Engineer: The target is a stress-response A/B barrel domain-containing protein from Alcaligenaceae, possibly just one domain of it: MFRHIVMLSFHHPLPPGDHDEIVRMCQTIQNELAGVLELRFVTNSSDRAHSYTHAFVADFVDAAAHDEYQQAPAHLPLKQKISTLARQLIVLDYEA

The starting design is an 88-residue minibinder: QEEEEEEEEEERLLQMLAREAQRRLRRSEERYRRAEASEEASAAQVAALKEQYEFAKELSEMIERYQRRFGVYHSSSDLKKFKIMLYL

Predicted complex (target, then binder):
Amino acid sequence: MFRHIVMLSFHHPLPPGDHDEIVRMCQTIQNELAGVLELRFVTNSSDRAHSYTHAFVADFVDAAAHDEYQQAPAHLPLKQKISTLARQLIVLDYEA
Amino acid sequence: QEEEEEEEEEERLLQMLAREAQRRLRRSEERYRRAEASEEASAAQVAALKEQYEFAKELSEMIERYQRRFGVYHSSSDLKKFKIMLYL
């Protein structure tokens, strides 16, 4: 199993409508891509989060499935939406 | 000296992003062209792969334009946007 975690900082506080749309996009991606075991969008509850208020937490069958996800057409709407909202990201990838 | 080190680090990051964008452009073009030529691919599959190819092409072109202006005027927000588009 390959795990992909993306810590996100946003330009502005994320409106509830955008939050809900991101969650729906995650569900769509998980449903369309068999190699995506789980894709979640979560709020960072840590008091040590600094500006990283949210994260994507994704589990893939293997590294090849993650590579397919990175170039999948189903991923494009999420990339486009996040690119307009997010200020920056930090990525943690590892095999579990 | 600190400004030189920061600029060198940003230049290295920009080169890494440009290389990754080019790899994705080549792969997305191959996938799109293969699907376009295939009797088994649906019109929807071809259109989706075309959209991915066009995204990869535009991203590669944006990075190339930014590279040509690096050192004259650049925005760290552009580098962060490229990272999001490539690494999300």
């Amino acid at each position: 199993m390959f795990r992909h975690i993306v810590m996100l900082s946003f330009h502005h506080p994320l409106p509830p409508g955008d939050h809900d749309e991101i969650v729906r996009m995650c569900q769509t991606i998980q449903n369309e891509l068999a190699g995506v075991l789980e894709l979640r969008f979560v709020t960072n509850s840590s008091d040590r989060a600094h500006s990283y208020t949210h994260a994507f937490v994704a589990d893939f069958v293997d590294a090849a499935a993650h590579d397919e996800y990175q170039q999948a057409p189903a991923h494009l709407p999420l990339k486009q939406k996040i690119s307009t909202l997010a200020r920056q990201l930090i990525v943690l990838d590892y095999e579990a | 000296q600190e400004e030189e080190e920061e600029e060198e680090e940003e230049e290295r990051l920009l080169q890494m992003l440009a290389r990754e964008a080019q790899r994705r452009l080549r792969r997305s073009e191959e996938r799109y062209r293969r699907a376009e030529a295939s009797e088994e691919a649906s019109a929807a599959q071809v259109a989706a792969l075309k959209e991915q190819y066009e995204f990869a092409k535009e991203l590669s072109e944006m990075i190339e334009r930014y590279q040509r202006r690096f050192g004259v005027y650049h925005s760290s927000s552009d580098l962060k946007k490229f990272k999001i588009m490539l690494y999300l």

Where do they meet?

Analyst: Along the target's helical stretch from Asp67 to Ser83 and the neighbouring strands. Binder helix 1 presents arginines to target Asp67 and Glu68, while helix 2 lies over target Gln71, Pro73 and Leu76. Helix 3 and the tail meet a largely hydrophobic patch that includes target Phe56, Leu78, Ile82 and Leu89. Every structure and outcome here is computed, with no assay behind it. Each trial is compared with the reference, the best design so far.

Engineer: After p.Ile84Pro, does the binder attach better?

Analyst: No, it is predicted to attach far less well. Ile84, in helix 3, nestles against target Ile82, Ser83, Ala86 and Leu89, whereas the proline variant cannot be placed reliably. Proline has no backbone NH and probably distorts the helix.

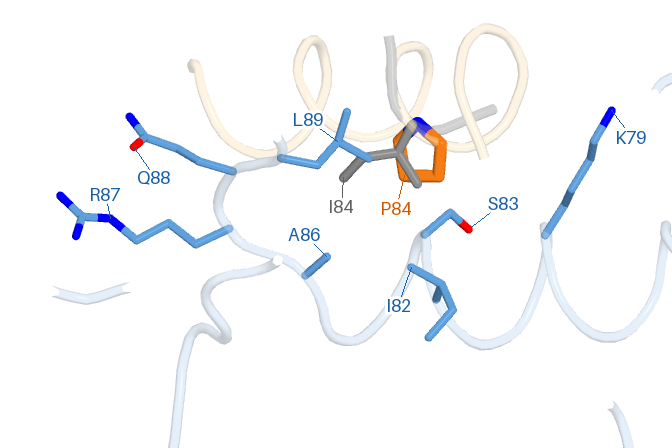
p.Ile84Pro near target Ile82, Ser83, Ala86 and Leu89, with the old side chain gray, the new one orange and target residues blue. Throughout, dashed lines are the polar contacts of just the one model drawn; the description keeps to bonds found in a majority of the models.

Engineer: What happens if we go with p.Leu49Ala + p.Leu88Ala?

Analyst: Predicted binding gets weaker. Leu49, in helix 2, only grazes target Pro73, and alanine loses that. The tail's Leu88 sits among target Phe56, Leu78, Lys79 and Ile82; alanine keeps only Ile82, and its backbone hydrogen bond moves from target His4 to His75. An underfilled pocket is the likely cost, though neither mutation is isolated.

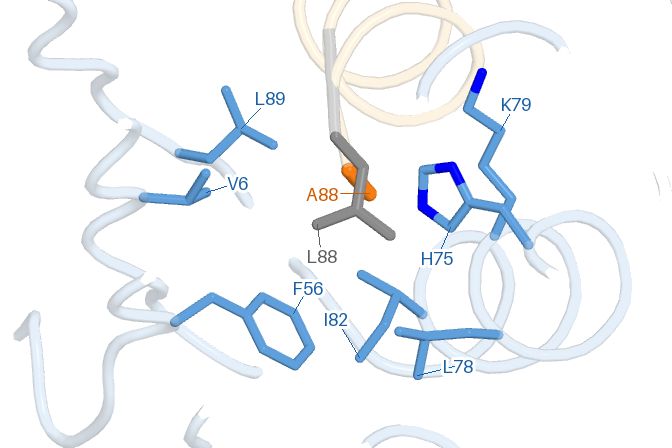
p.Leu88Ala with target Phe56, His75, Leu78, Lys79 and Ile82.

Engineer: How would p.Arg31Tyr + p.Gln52Arg change engagement with the target?

Analyst: It weakens predicted engagement, and the binder's position becomes uncertain. Tyrosine cannot replace the salt bridge from Arg31, in helix 1, to target Glu68. Arginine may also be too long for the helix 2 spot where Gln52 meets target Gln71 and Leu76. Either could be responsible.

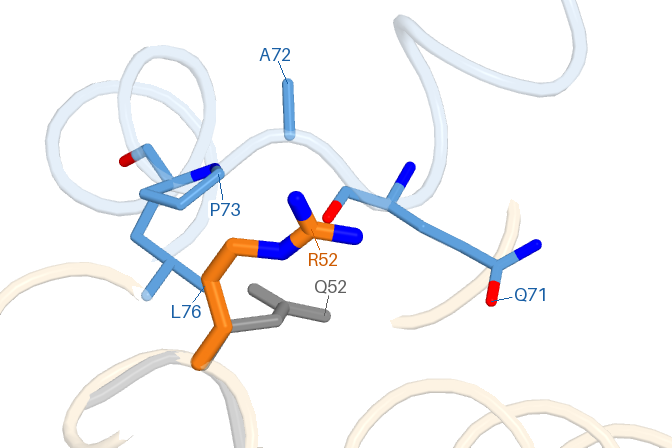
p.Gln52Arg, laid onto the earlier design's pose, near target Gln71, Pro73 and Leu76.

Engineer: Would p.Ile84Tyr compromise the binder's hold?

Analyst: Yes, the modelled hold loosens. Tyrosine touches the same target residues as isoleucine, but binder Arg27 and Arg31 lose their salt bridges to target Glu68. The larger ring may be accommodated only by shifting the whole binder.

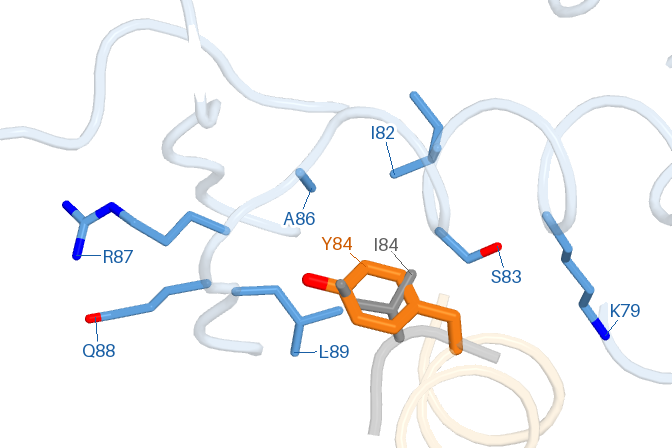
p.Ile84Tyr with target Ile82, Ser83, Ala86 and Leu89.

Engineer: Does the p.Leu88Trp variant hold on as well as the reference?

Analyst: No, it is predicted to hold far less well, with no dependable binding arrangement. Tryptophan is hydrophobic too, but its rigid double ring probably overfills the space that leucine occupies between target Phe56, Leu78 and Ile82.

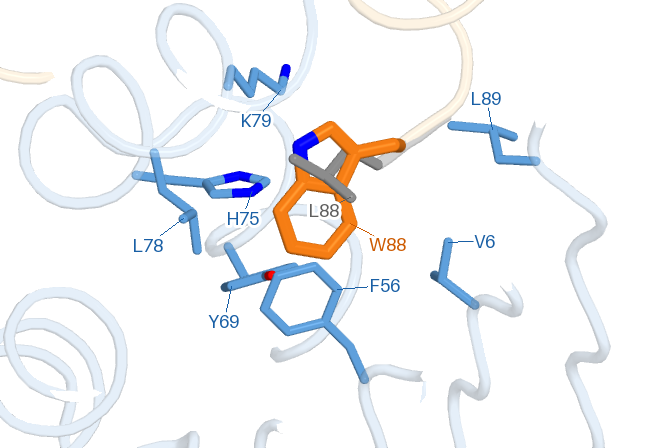
p.Leu88Trp with target Val6, Phe56, Leu78 and Lys79.

Engineer: Would p.Ala48Ile + p.Phe55Tyr make the binder better?

Analyst: Probably not; the prediction is worse. Both sit in helix 2. Ala48 rests against target Pro73, which isoleucine only skims, and Tyr55 keeps target Leu76 but loses Lys79. The salt bridges to target Glu68 also go. Added bulk may unseat the helix, though I cannot say which mutation does it.

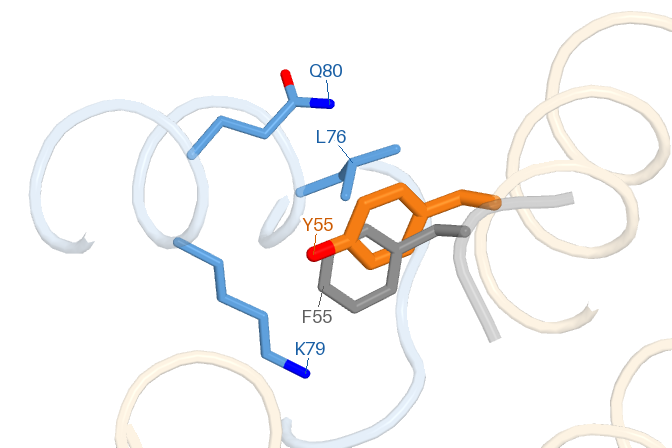
p.Phe55Tyr with target Leu76, Lys79 and Gln80.

Engineer: With p.Tyr87Asp + p.Leu88Gln, is attachment any better?

Analyst: No, predicted attachment is far worse, and no trustworthy pose emerges. Tyr87, ending helix 3, lightly brushes target His4, Val6, Gln70 and Val91, while Leu88 fills the adjacent pocket. A charge and an amide are presumably costly to bury in such greasy surroundings.

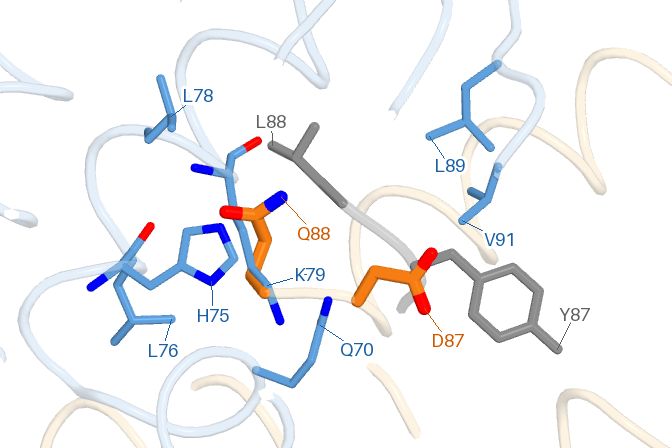
p.Tyr87Asp + p.Leu88Gln, laid onto the earlier design's pose, near target Gln70, Leu78, Lys79 and Val91.

Engineer: What does p.Tyr87Trp + p.Leu88Lys do to binding?

Analyst: Binding is expected to get much weaker, again without a settled placement. Lysine would put a positive charge in leucine's hydrophobic pocket, close to target Lys79. That seems a likely cause, but tryptophan's bulk could contribute.

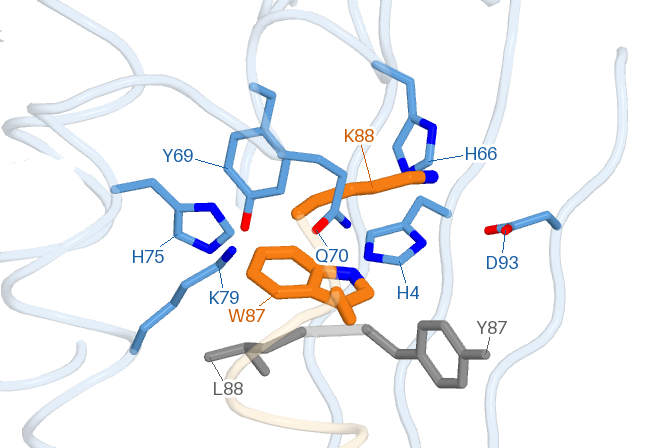
p.Tyr87Trp + p.Leu88Lys, laid onto the earlier design's pose, near target His4, Tyr69, His75 and Lys79.

Engineer: How does p.Lys81His affect engagement?

Analyst: It leaves predicted engagement about unchanged. In helix 3, a glancing contact with target Ser83 becomes a hydrogen bond. Binder Lys80 trades its hydrogen bond with target Gln88 for nearby backbone partners, and binder Arg27 loses target Glu68. Gains and losses may cancel. The starting design remains the reference.

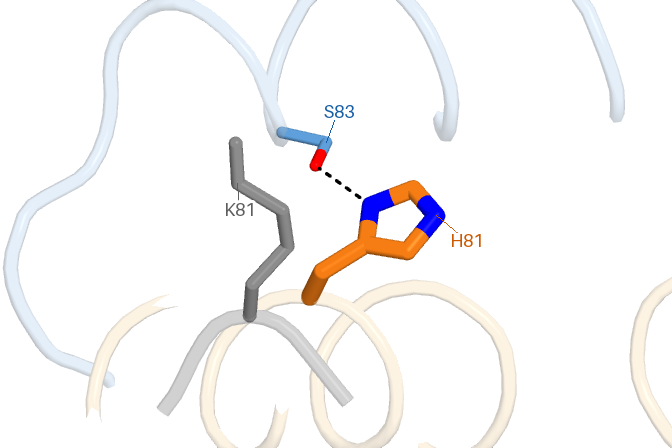
p.Lys81His beside target Ser83.

Engineer: Is p.Gln52Asn likely to compromise the hold?

Analyst: Unlikely; the hold is predicted to tighten. Glutamine lies against target Gln71 and Leu76. Asparagine, one carbon shorter, hydrogen-bonds to the backbone of target Gln71 and meets Pro73. Some contacts elsewhere are lost, but the compact side chain seems to fit this turn better. This variant becomes the reference.

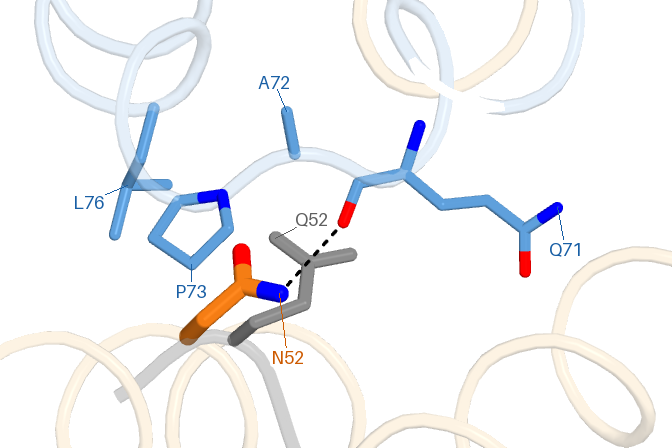
p.Gln52Asn with target Gln71, Ala72, Pro73 and Leu76.

Engineer: Does p.Phe55Val + p.Arg68Ala hold on as well as that?

Analyst: No, far less well in the prediction. In helix 2, Phe55 now spans target Leu76 and Gln80, and valine reaches only Leu76. Binder position 68 has no lasting target contact either way. Losing the ring is the more obvious suspect, although removing the arginine could affect the binder's own fold.

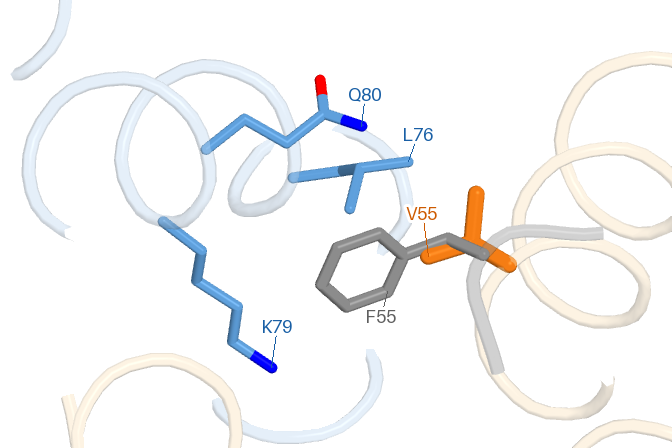
p.Phe55Val with target Leu76, Lys79 and Gln80.

Engineer: Would p.Arg24Thr + p.Arg31Lys + p.Tyr87Ser improve the binder?

Analyst: Probably not; it looks worse in the model. In helix 1, Thr24 gives up arginine's hydrogen bond to the backbone of target Gln70 and hardly reaches Gln71. Lys31 fails to keep the salt bridge to target Glu68 despite its charge, and binder Arg27 loses its own bridge there. Ser87 retains tyrosine's faint contacts. That suggests a weakened helix 1 grip, without singling out one mutation.

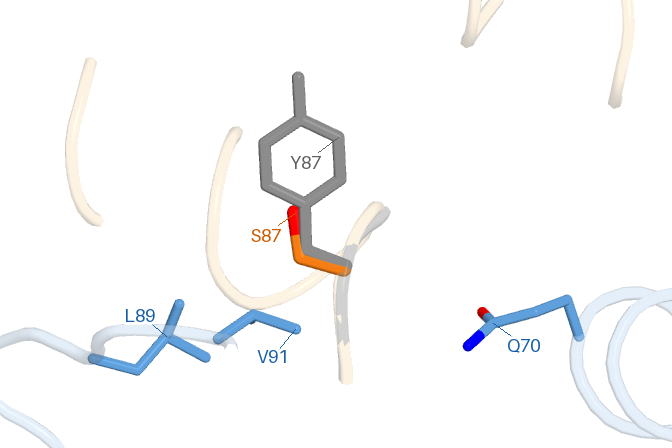
p.Tyr87Ser with target Gln70, Leu89 and Val91.

Engineer: After p.Arg24Leu + p.Lys80Asn + p.Met85Leu, does it attach better?

Analyst: Yes, it is predicted to attach better. Leu24 loses the hydrogen bond to target Gln70 but stays against Gln71, and removes a positive charge near target Lys79. In helix 3, Asn80 hydrogen-bonds to the backbone of target Arg87, where lysine bonded to Gln88. Leu85 keeps methionine's contact with target Ser83 and adds Lys79. Less repulsion and closer packing could both help. The credit is shared, and all three enter the reference.

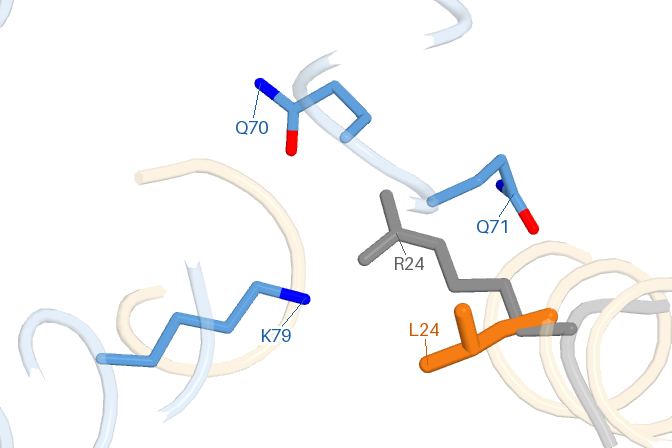
p.Arg24Leu with target Gln70, Gln71 and Lys79.

Engineer: What happens to binding with p.Ala18Gly + p.Glu58Ser?

Analyst: Nothing much; the prediction is roughly unchanged. These positions, in helices 1 and 2 respectively, stay clear of the target before and after. Binder Lys83 loses touch with target Leu89 at no evident cost. Neither mutation is kept.

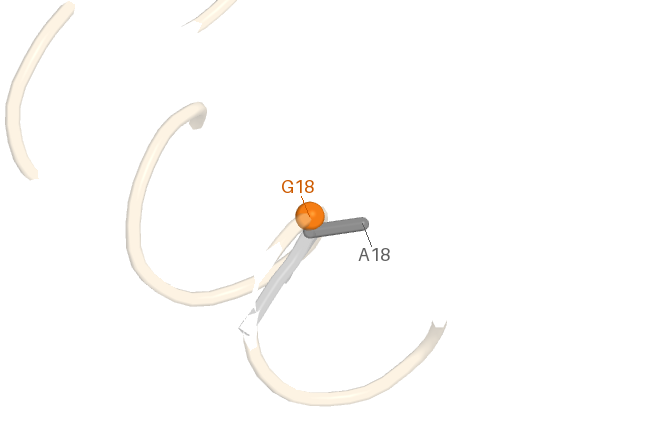
p.Ala18Gly, with no target residue close enough to draw.

Engineer: How would p.Arg23Lys + p.Asn52Leu change engagement?

Analyst: Predicted engagement stays about level. In helix 1, Lys23 preserves arginine's salt bridge to target Asp67. Leu52 loses the hydrogen bond to target Gln71 but keeps Pro73, which binder Ala48 now touches too. So compact size may matter more at 52 than that bond does. The reference stands.

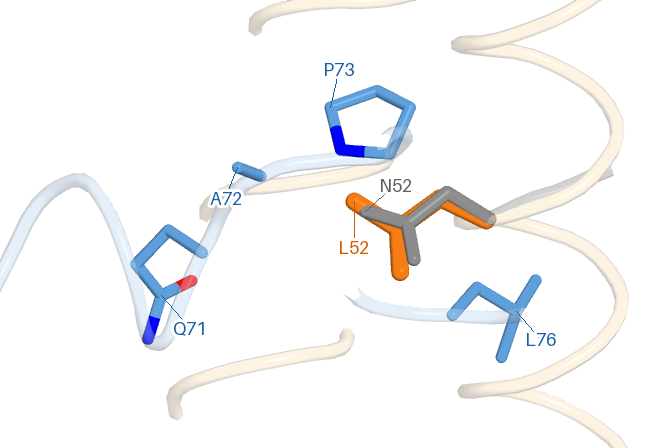
p.Asn52Leu with target Gln71, Ala72, Pro73 and Leu76.

Engineer: Would p.Tyr87Phe compromise the hold?

Analyst: Unlikely; the computed hold stays about the same. Without its hydroxyl, the ring still brushes target His4, Val6, Gln70 and Val91, though no longer Leu89. The hydroxyl appears to contribute little, and the reference is unchanged.

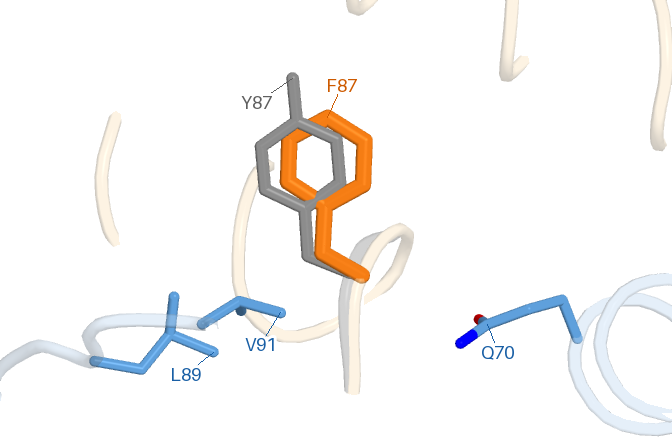
p.Tyr87Phe with target Gln70, Leu89 and Val91.

Engineer: Does the p.Arg27Ala + p.Tyr87Phe variant hold on as well?

Analyst: Yes, and it is predicted to hold even better. Phe87 behaves as it did alone, which points to Ala27 as the source of the gain, at least in this pairing. In helix 1, alanine gives up the salt bridge to target Asp67 while staying against Gln71. The contacts do not explain why that helps. Both mutations join the reference.

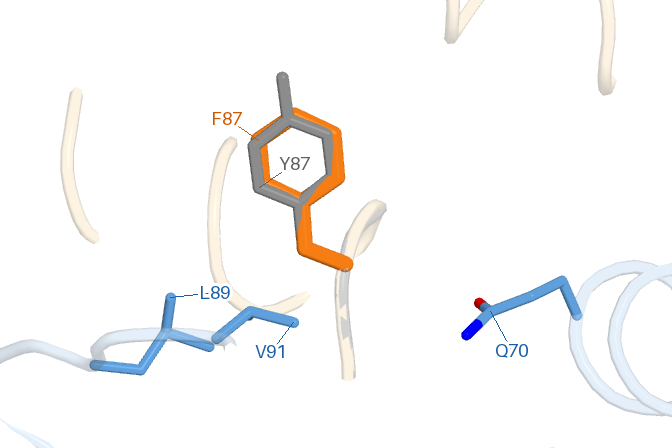
p.Tyr87Phe, from the paired variant, with target Gln70, Leu89 and Val91.

Engineer: Would p.Ala44Glu + p.Gln45Arg make it better?

Analyst: Probably not; predicted binding is worse. Neither helix 2 position makes a persistent target contact, before or after, and binder Arg31 merely adds a contact with target Gln71. The interface offers no clear explanation. These mutations are dropped.

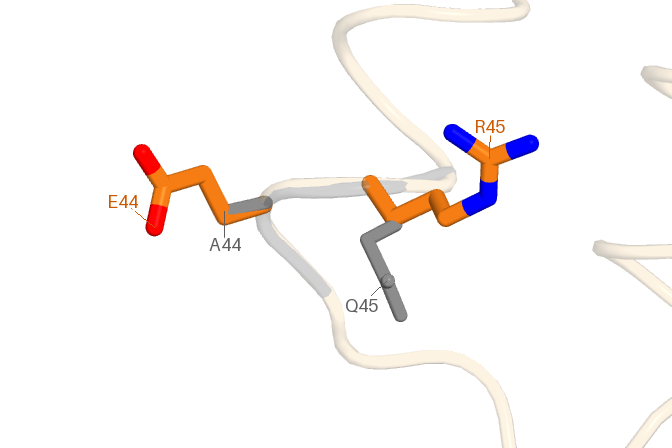
p.Ala44Glu + p.Gln45Arg, with no target residue close enough to draw.

Engineer: Which design is best overall?

Analyst: The one carrying p.Arg24Leu + p.Arg27Ala + p.Gln52Asn + p.Lys80Asn + p.Met85Leu + p.Tyr87Phe. It is predicted to bind far better than the start, with a confidently modelled interface.

Its sequence is: QEEEEEEEEEERLLQMLAREAQRLLRASEERYRRAEASEEASAAQVAALKENYEFAKELSEMIERYQRRFGVYHSSSDLNKFKILLFL

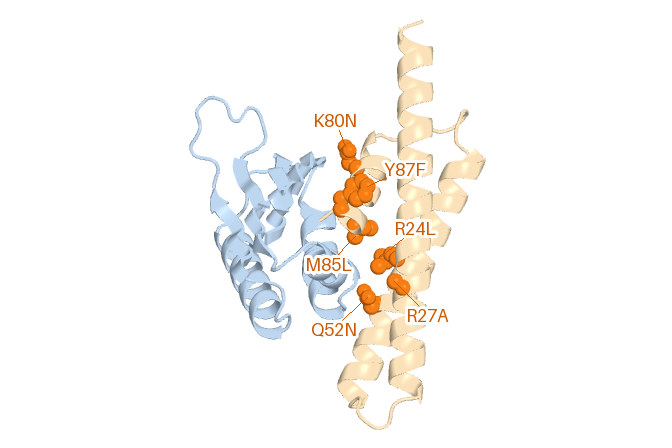
The final complex, with the target pale blue, the binder pale orange and side chains that differ from the start as orange spheres.

Engineer: What does this target want from a binder?

Analyst: The predictions favor medium-sized aliphatic anchors: binder Leu88 among target Phe56, Leu78, Lys79 and Ile82, and binder Ile84 against target Ile82, Ala86 and Leu89. Beside them, tyrosine and phenylalanine serve about equally at 87. On helix 2, they favor Phe55 over target Leu76 and a compact residue at 52, such as asparagine, beside target Gln71 and Pro73.

On helix 1, they favor keeping Arg31 paired with target Glu68, with uncharged Leu24 and Ala27 against target Gln71. The support for Leu24, as for Asn80 and Leu85 in helix 3, comes only from their combination.

They argue against proline or tyrosine at 84 and tryptophan at 88. Combined mutations also warn against a tiny, polar or charged side chain at 88, and against replacing Phe55 or Arg31. On this surface, a well-fitting side chain appears to count for more than an extra salt bridge.